Reading an Antibody Interface on a Signal Peptidase, One Variant at a Time

The target is an S26 family signal peptidase from Gammaproteobacteria, and the sequence shown may be one domain of it. Enzymes of this family cut signal peptides from exported proteins. The binder is an antibody Fv, made of a VH and a VL chain. Residues are numbered sequentially along each chain, not by an antibody scheme.

Target sequence: MPLRLFRVTGHSMCPYLNDGDYVVTRRCTADALREGDVIAVAHQRLGPIIKRIAAIQAGHTLQLAGDNSAASTASECIGAVPGASVLGRVVWRIRR

Starting binder: VH: DVQLQESGPGLVKPSQSLSLTCSVTGYPLNPIDDDSWIRQFPGNKLEWMGYIFLYGKTYFNPSLKSRFSITRDTSKNQFFLKLNSVTTEDTATYYCTRADFMAHLMAFWGQGTSVTVSS VL: DIQLTQTTSSLSASLGDRVTISCRASQDVGIDLNWYQQKPDGTVKLLIYYKFFLQSGVPSRFTASGSGRDYSLAISNLEQEDIATYFCQQDEDEPTTFGGGTKLEIK

The predicted pose of the binder on its target:
Amino acid sequence: MPLRLFRVTGHSMCPYLNDGDYVVTRRCTADALREGDVIAVAHQRLGPIIKRIAAIQAGHTLQLAGDNSAASTASECIGAVPGASVLGRVVWRIRR
Amino acid sequence: DVQLQESGPGLVKPSQSLSLTCSVTGYPLNPIDDDSWIRQFPGNKLEWMGYIFLYGKTYFNPSLKSRFSITRDTSKNQFFLKLNSVTTEDTATYYCTRADFMAHLMAFWGQGTSVTVSS
Amino acid sequence: DIQLTQTTSSLSASLGDRVTISCRASQDVGIDLNWYQQKPDGTVKLLIYYKFFLQSGVPSRFTASGSGRDYSLAISNLEQEDIATYFCQQDEDEPTTFGGGTKLEIK
């Protein structure tokens, strides 16, 4: 499906996204991802999460970060995330 | 807990329209949520029919062409299917489904309602 | 459309067994493969979403795996309540499609 709807939980993306907001994501290929994009990703340990791409490494391996450093899991605690795990790139926000 | 229940006629004549209602309890419908219809033919084949979400935006299976529509009435906590110009090939069990908060998943299903299209 | 093939339409097993149900896609569907259980009374439940994750309330004896075009659902310590038909479903491309189902019976 080209568009998906996710509900935001927690505070790691504040102030860009607040707890209870919704995002609309668009499916995209790994090579279309850019540093600074906000993505929904199926993280094997954490489940579905929404984070910003901090860096893109070889083979489309992604380093992720939250926008709120006080509330965010550190990038090394999230681990490397393969581009194939991306559910979509956020293209729209729906504030509650 | 979220519960869905389909209702409507069990028998429809060829060339007429099929109308079904999905009644939702345990959670108020809102215009953002994803709600879908799925049918199961004799012989167990499942077919996704389409969904409605995001303030009335709809996507339909191309196999239904322009015969199919979904509408939603949040004040009644209900959503609806209409399938026009039915034939015996539309005989199936019809399910309504709802996504949970984790994207476009058919996480909650109604119990299904059997519809026969026959003269 | 992406075709999903469950070549085993019926499977017999004994209580306590481990069984594996296969699903082959006509193309790589990546993370977008899900599994559903349909009980004999017609009741349908989501079991596995995004290839790996258990839906809330699903016992941990259900597991899933896959890569490329080949996907599988495994059930450990088979119980009477597991008698059902199991369907894979892809959401990689429109329209979303289902496999033909695998009916699990107790011998």

The site is mostly strand. Target Leu3, Leu5, Phe6, Tyr22, Val24 and Ile94 offer greasy and aromatic surface, with Arg4 and Arg7 among them. Loops add Met1, Pro2, Arg27 and Gln44, and Ala42, His43, Gly47, Pro48 and Leu87 lie on the side that VL covers. Every structure here is a computed model, and every verdict on binding is derived from such models, not from an experiment. Each variant is compared with the incumbent, the best design so far.

Sort VH F53L + VL I31F into one of three bins: stronger binder, weaker binder, or no change.
Result: Weaker binder, by a wide predicted margin; the incumbent stays. VH Phe53, in CDR-H2, only grazes target Leu3, while VL Ile31, in CDR-L1, rests against Ala42. The variant's model is too uncertain to show new contacts. One possible reason is that the larger Phe31 fits poorly, but the pair cannot be separated.

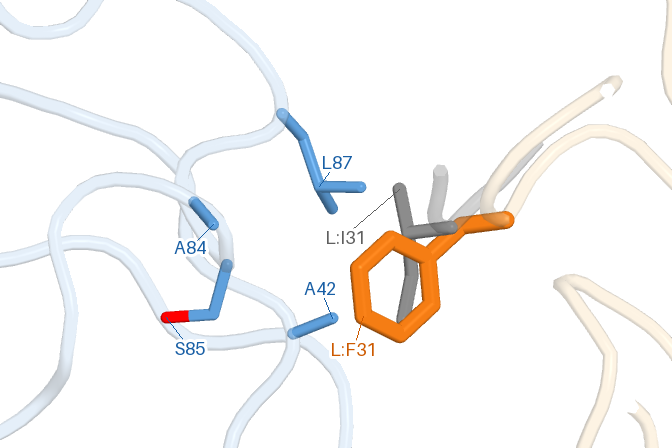
VL I31F near target Ala42, Ala84, Ser85 and Leu87, with the old side chain gray, the new one orange and the target blue. Only one of the repeated predictions is pictured each time, with dashes for its possible hydrogen bonds; the text follows the consensus of the predictions, so the two can differ.

Does VH F101R + VL E94R bring about stronger binding than that of the incumbent?
Result: No, binding is predicted to weaken greatly, and the mutations are dropped. VH Phe101, in CDR-H3, packs against target Arg7 and shares a backbone-to-backbone hydrogen bond with it. VL Glu94, in CDR-L3, lies on Met1 and Pro2. The new pose is unreliable, but placing Arg101 near Arg7 likely brings repulsion between like charges.

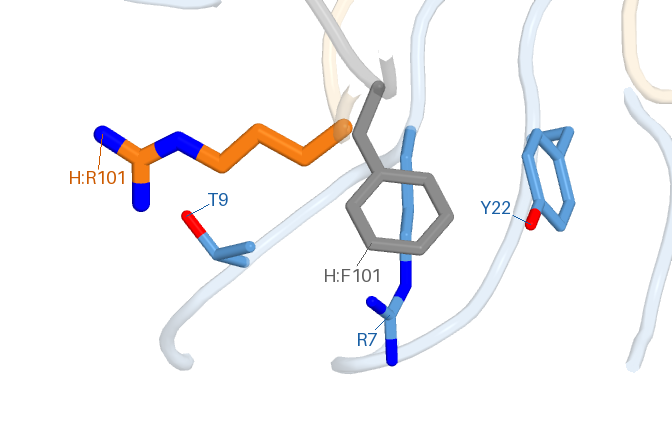
VH F101R near target Arg7, Thr9 and Tyr22.

VL D91G + T96D: keep or toss, binding-wise?
Result: Either; binding is predicted to be about unaffected, so the incumbent stays. Both positions are in CDR-L3. Gly91 gains a hydrogen bond from its backbone to target Arg4, where Asp91 made only slight contact. Asp96 loses the packing of Thr96 on Met1, and VL Asp32 and Glu92 lose their salt bridges with Arg27. Gains and losses may roughly cancel.

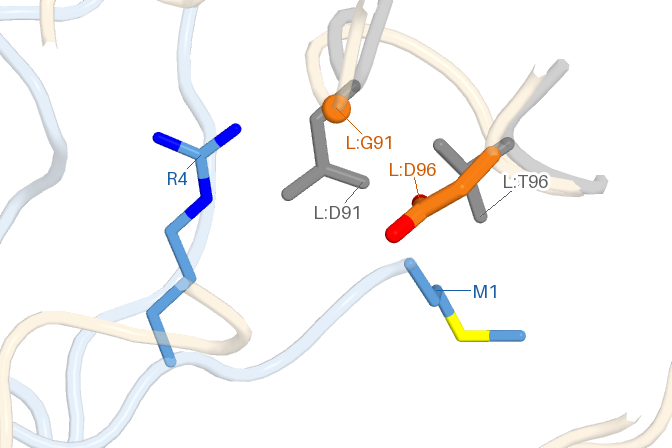
VL D91G and T96D near target Met1 and Arg4.

What does VH L54P + VL D93S do to the binder's affinity for the target?
Result: Lowers it, by a large predicted margin; the incumbent stays. VH Leu54, in CDR-H2, packs on target Val24, and VL Asp93, in CDR-L3, just brushes Met1. No trustworthy pose emerges for the variant. Proline's rigid backbone may disturb the CDR-H2 loop, though Ser93 could also contribute.

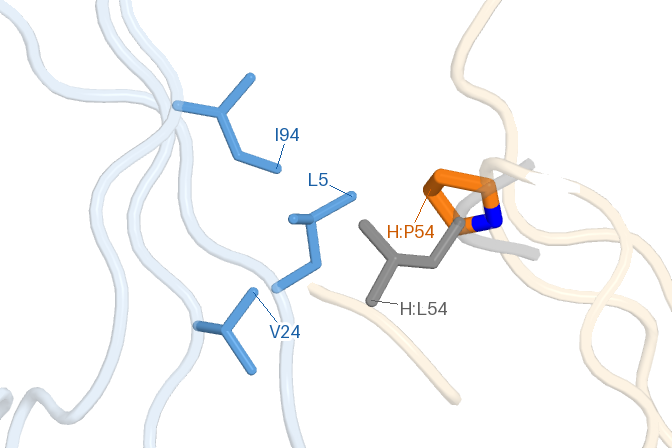
VH L54P, laid onto the earlier design's pose, near target Leu5, Val24 and Ile94.

Rate VH K57I + A103I as positive, negative, or null for affinity.
Result: Positive, most likely, by prediction; both mutations carry forward. Residue 57, in CDR-H2, grazes target Leu3 before and after. In CDR-H3, Ala103 gives up its backbone-to-backbone hydrogen bond with Leu5, and Ile103 only skims Phe6 and Pro48. Nearby, VH His104 now packs on Leu5 and its side chain bonds to that residue's backbone, while VH Phe53 packs on Leu3. VL Phe53 loses Ala42. The benefit may come through these neighbors, not the new side chains themselves.

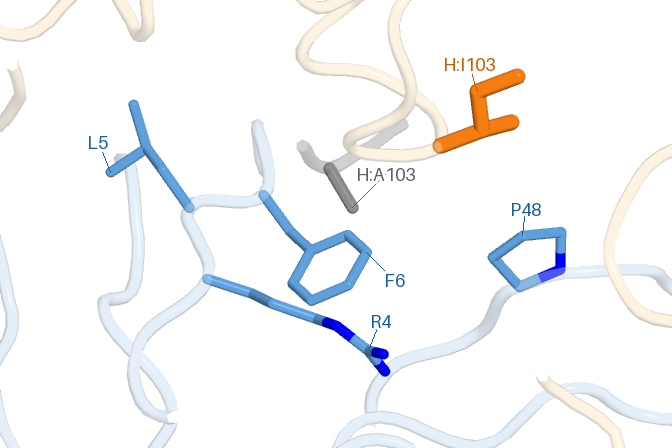
VH A103I near target Arg4, Leu5, Phe6 and Pro48.

Sort VL Y49K + D91Q into one of three bins: stronger binder, weaker binder, or no change.
Result: Weaker binder, with a large predicted drop; the incumbent stays. VL Tyr49, a framework residue, packs on target Pro48. In the incumbent, VL Asp91 forms a salt bridge with Arg4, and its backbone bonds to Arg4 and Arg27. The variant has no dependable pose, but neutral Gln91 cannot replace the charge pairing, a likely part of the loss.

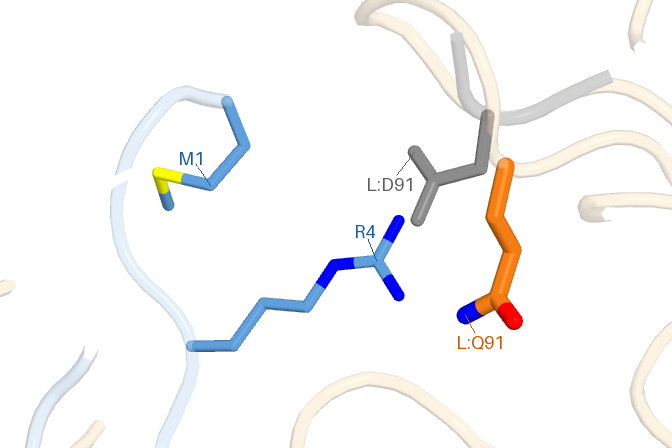
VL D91Q near target Met1 and Arg4.

Does VH D34I + H104Y bring about stronger binding than that of the incumbent?
Result: No, binding is predicted to weaken, and the incumbent stays. Ile34, in CDR-H1, gains packing on target Leu5, where Asp34 had no steady contact. Tyr104 still packs on Arg4 and Phe6 but leaves Leu5, and its side chain now bonds to the backbone of Leu3 instead of Leu5. VH Ile32 and VL Phe52 also gain contacts, so the contacts alone do not explain the loss.

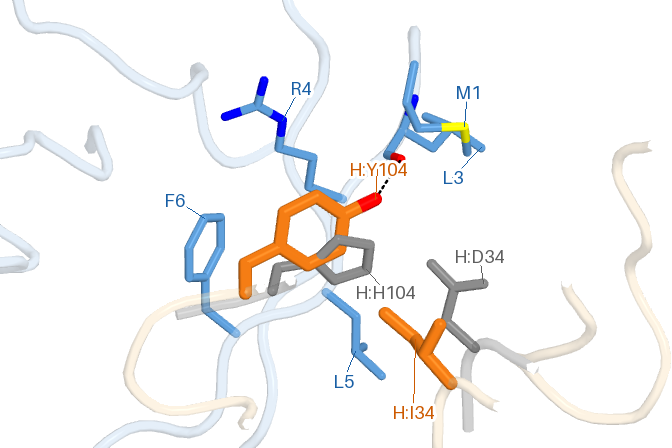
VH H104Y and D34I near target Met1, Leu3, Arg4, Leu5 and Phe6.

VH H104Q + VL E92W: keep or toss, binding-wise?
Result: Toss; binding is predicted to worsen. Gln104 keeps the packing of His104 on target Arg4, Leu5 and Phe6 but loses the hydrogen bond to the backbone of Leu5. In CDR-L3, Trp92 stacks against Arg27 in place of Glu92's salt bridge and backbone hydrogen bond. The lost polar contacts probably matter, but the pair does not show which mutation costs more.

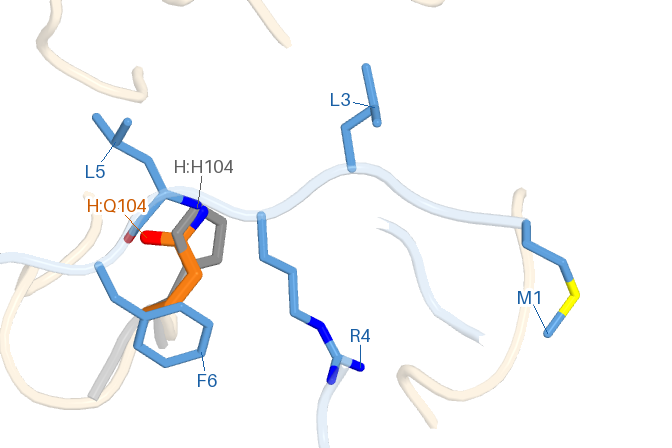
VH H104Q near target Met1, Leu3, Arg4, Leu5 and Phe6.

What does VH Y51F + VL D32A do to the binder's affinity for the target?
Result: Lowers it, with a large predicted loss; the incumbent stays. VH residue 51, in CDR-H2, has no steady contact in either model. VL Asp32, in CDR-L1, holds salt bridges with target Arg4 and Arg27, and Ala32 has none. VL Asp91 picks up Arg27 as VL Glu92 lets it go. The missing negative charge at 32 is the likelier cause.

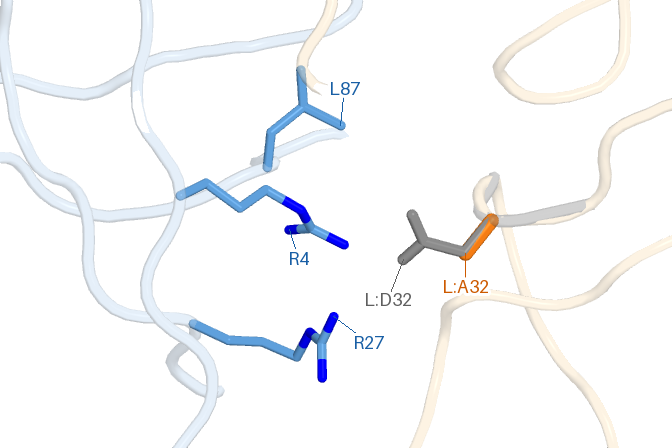
VL D32A near target Arg4, Arg27 and Leu87.

Rate VL E92W + E94L as positive, negative, or null for affinity.
Result: Positive, most likely, by prediction; both mutations join the incumbent. Trp92 gives up a salt bridge with target Arg27 but packs on it, keeps a backbone hydrogen bond to it, and adds a backbone-to-backbone bond with Met1. Leu94 packs on Met1 as well as Pro2. VL Asp93 gains a salt bridge with Arg27 while VL Asp32 loses one. Nonpolar Leu94 probably suits Met1 and Pro2 better than charged Glu94. E92W was also in a weaker pair, so its partner matters.

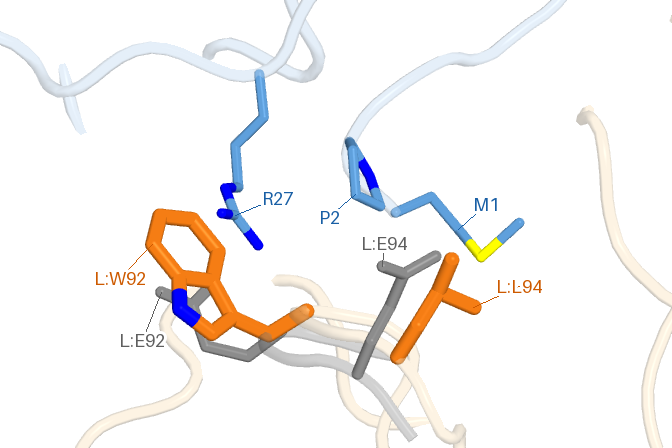
VL E92W and E94L near target Met1, Pro2 and Arg27.

Sort VH F53I + VL D91T into one of three bins: stronger binder, weaker binder, or no change.
Result: Weaker binder, by prediction; the incumbent stays. VH Phe53 packs on target Leu3, Arg4 and Leu5, while Ile53 only touches the edge of Leu5. VL Thr91 keeps the backbone bonds to Met1 and Arg4 but loses Asp91's packing on Met1 and its salt bridge with Arg4. Less aromatic surface and a missing charge could both contribute.

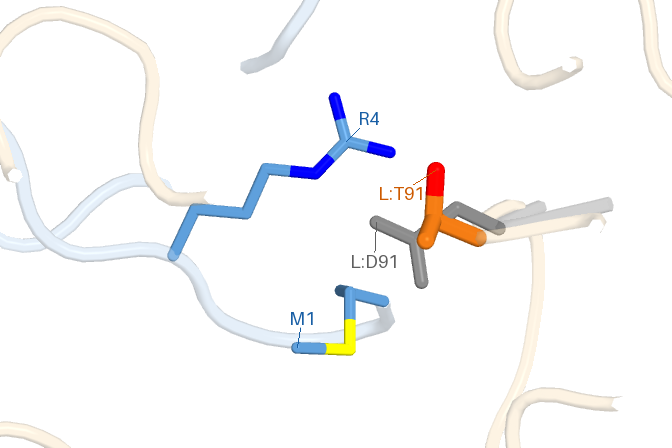
VL D91T near target Met1 and Arg4.

Does VH L54V + VL D91T bring about stronger binding than that of the incumbent?
Result: No, binding is predicted to weaken greatly, and the incumbent stays. VH Val54 moves from target Val24 to Leu5, while VH Ile32 and His104 lose their packing on Leu5. Thr91 again keeps its backbone bonds without the salt bridge to Arg4. That lost charge pair is a plausible factor, alongside the shorter Val54.

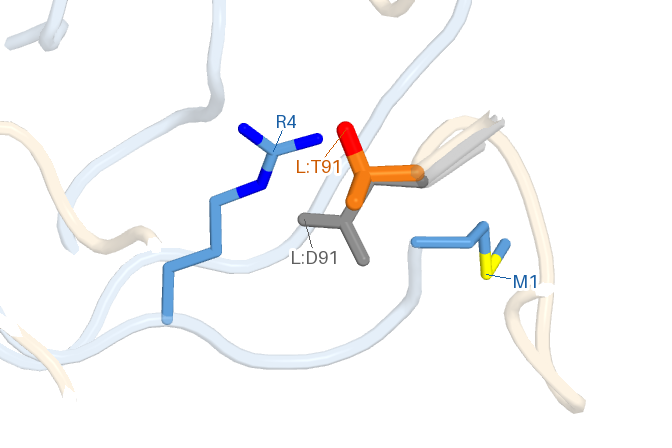
VL D91T, here paired with VH L54V, near target Met1 and Arg4.

VL Y50K + F53L: keep or toss, binding-wise?
Result: Toss; binding is predicted to worsen greatly. Both sites are in CDR-L2. Tyr50 packs on target Ala42, Pro48 and Leu87; Lys50 loses Pro48 and sits near Arg4, a like charge. Phe53 covers Ala42, His43, Gln44 and Gly47, but Leu53 keeps only Gly47. Lost aromatic surface and charge repulsion are both likely costs.

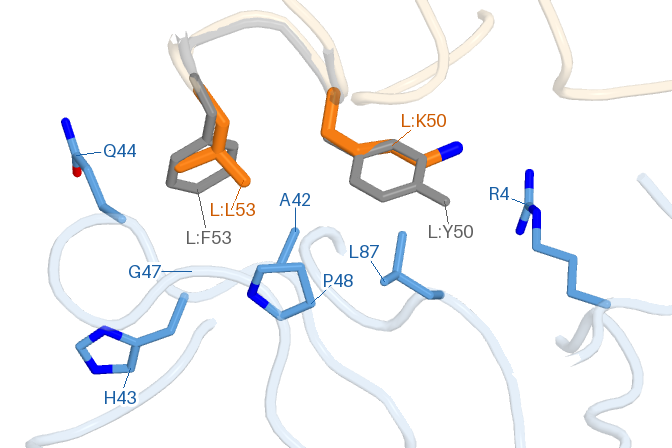
VL F53L and Y50K near target Arg4, Ala42, His43, Gln44, Gly47, Pro48 and Leu87.

What does VH D34Y + VL D91W do to the binder's affinity for the target?
Result: Lowers it, by prediction; the incumbent stays. Tyr34 packs on target Leu5 and its side chain bonds to that residue's backbone. Trp91, however, has only a light touch on Arg4, losing the salt bridge and the backbone bonds to Met1 and Arg4. VH Phe53 also leaves Leu3, Arg4 and Leu5. The gains at 34 apparently do not offset these losses.

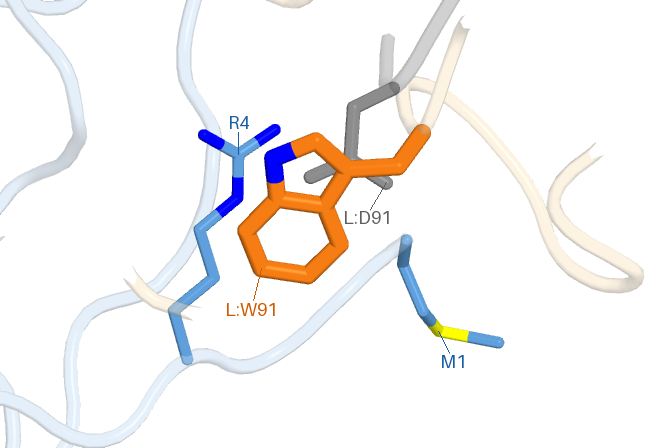
VL D91W near target Met1 and Arg4.

Rate VH F101P + H104S as positive, negative, or null for affinity.
Result: Positive, most likely, by prediction; both mutations carry forward. Pro101 keeps the backbone-to-backbone bond with target Arg7 and the packing on Tyr22, trading Leu5 for Arg7. Ser104 keeps Arg4, Phe6 and the side-chain hydrogen bond to the backbone of Leu5, though it no longer packs on Leu5. VH Ile32 gains Ile94. The smaller side chains may relieve crowding, but the contacts do not prove it.

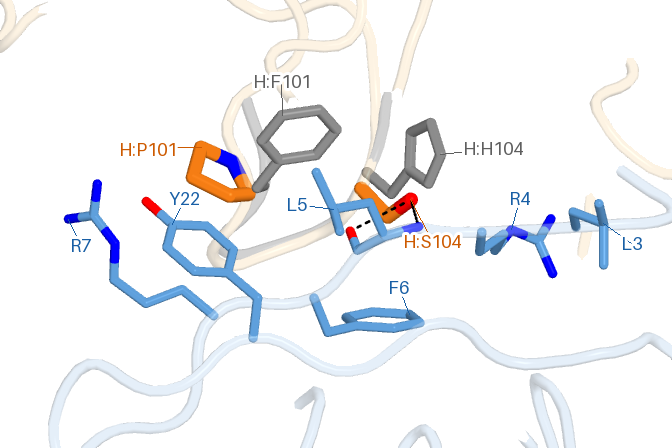
VH F101P and H104S near target Leu3, Arg4, Leu5, Phe6, Arg7 and Tyr22.

Sort VH S104Y + VL D93V into one of three bins: stronger binder, weaker binder, or no change.
Result: Weaker binder, by prediction; the incumbent stays. Tyr104 packs on target Met1, Arg4, Leu5 and Phe6 but loses Ser104's hydrogen bond to the backbone of Leu5. Val93 cannot keep Asp93's salt bridge with Arg27, and VL Asp91 loses its salt bridge and backbone bond to Arg4. Weaker charge pairing is a likely reason.

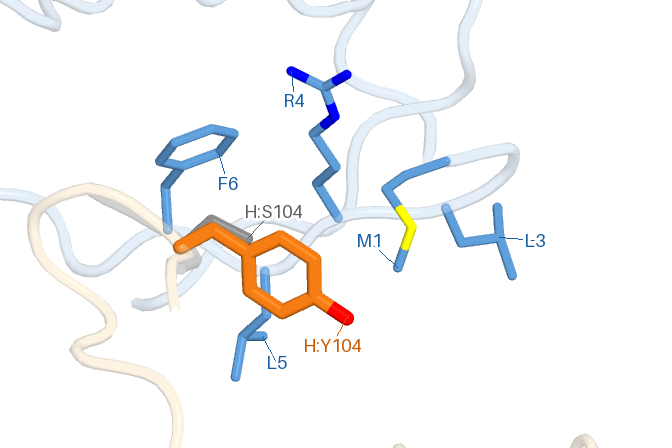
VH S104Y near target Met1, Leu3, Arg4, Leu5 and Phe6.

Does VH S104Y + VL L94F bring about stronger binding than that of the incumbent?
Result: No, binding is predicted to weaken greatly, and the incumbent stays. Tyr104 again spreads over target Met1, Arg4, Leu5 and Phe6, now with a side-chain bond to the backbone of Leu3. Phe94 keeps Pro2 but loses Met1, and VL Asp91 and Trp92 lose their backbone bonds with Met1. Several VH contacts appear, so the loss is only partly explained; bulk at these positions may disturb the fit.

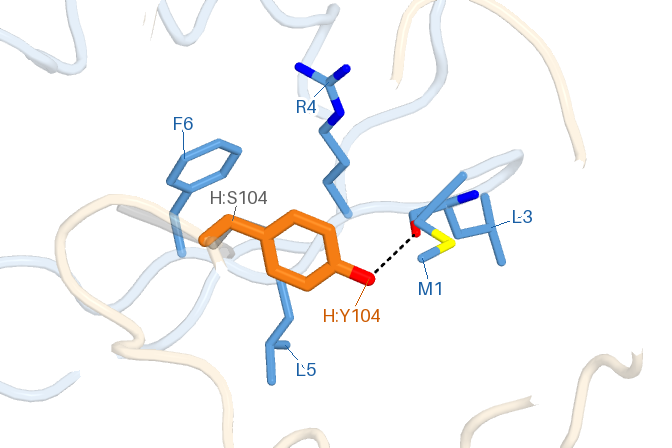
VH S104Y, here paired with VL L94F, near target Met1, Leu3, Arg4, Leu5 and Phe6.

The best design overall carries VH K57I, F101P, A103I and H104S with VL E92W and E94L. It is predicted to bind far more strongly than the starting binder, though whether it binds in reality is unknown.

Final binder: VH: DVQLQESGPGLVKPSQSLSLTCSVTGYPLNPIDDDSWIRQFPGNKLEWMGYIFLYGITYFNPSLKSRFSITRDTSKNQFFLKLNSVTTEDTATYYCTRADPMISLMAFWGQGTSVTVSS VL: DIQLTQTTSSLSASLGDRVTISCRASQDVGIDLNWYQQKPDGTVKLLIYYKFFLQSGVPSRFTASGSGRDYSLAISNLEQEDIATYFCQQDWDLPTTFGGGTKLEIK

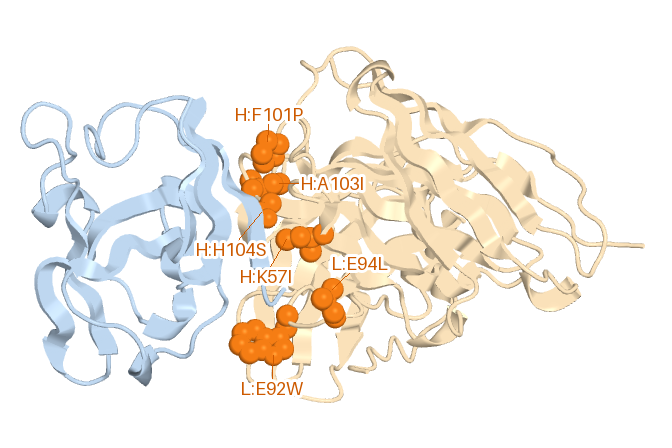
The whole final complex, with the target pale blue, the binder pale orange, and the side chains that differ from the start shown as orange spheres.

What does this target want from a binder? The predictions favor acids facing its arginines: VL Asp32 and Asp91 on Arg4, and VL Asp93 on Arg27. Uncharged replacements at 32 and 93 came only in weaker variants; at 91 so did Gln, Thr and Trp, while Gly came in a pair that broke even early on. Beside them, VL Trp92 and Leu94 suit Arg27, Met1 and Pro2, with the gain seen for the two together.

Aromatic VL Tyr49, Tyr50 and Phe53 cover the patch from Ala42 to Pro48, and VL Ile31 sits nearby. On VH, Ile32, Phe53 and Leu54 supply greasy contact; smaller Leu or Ile at 53, and Pro or Val at 54, appeared only in weaker pairs. In CDR-H3, Pro101 keeps the backbone bond with Arg7, and small, polar Ser104 reaches the backbone of Leu5. Tyr at 104 fell short with each partner tried.

The predictions advise against adding positive charge near Arg4 or Arg7, and against counting contacts alone: Ile or Tyr at VH 34 gained packing on Leu5, yet both variants were predicted weaker. Most mutations were tested in pairs, so these remain leanings about single positions, not proofs.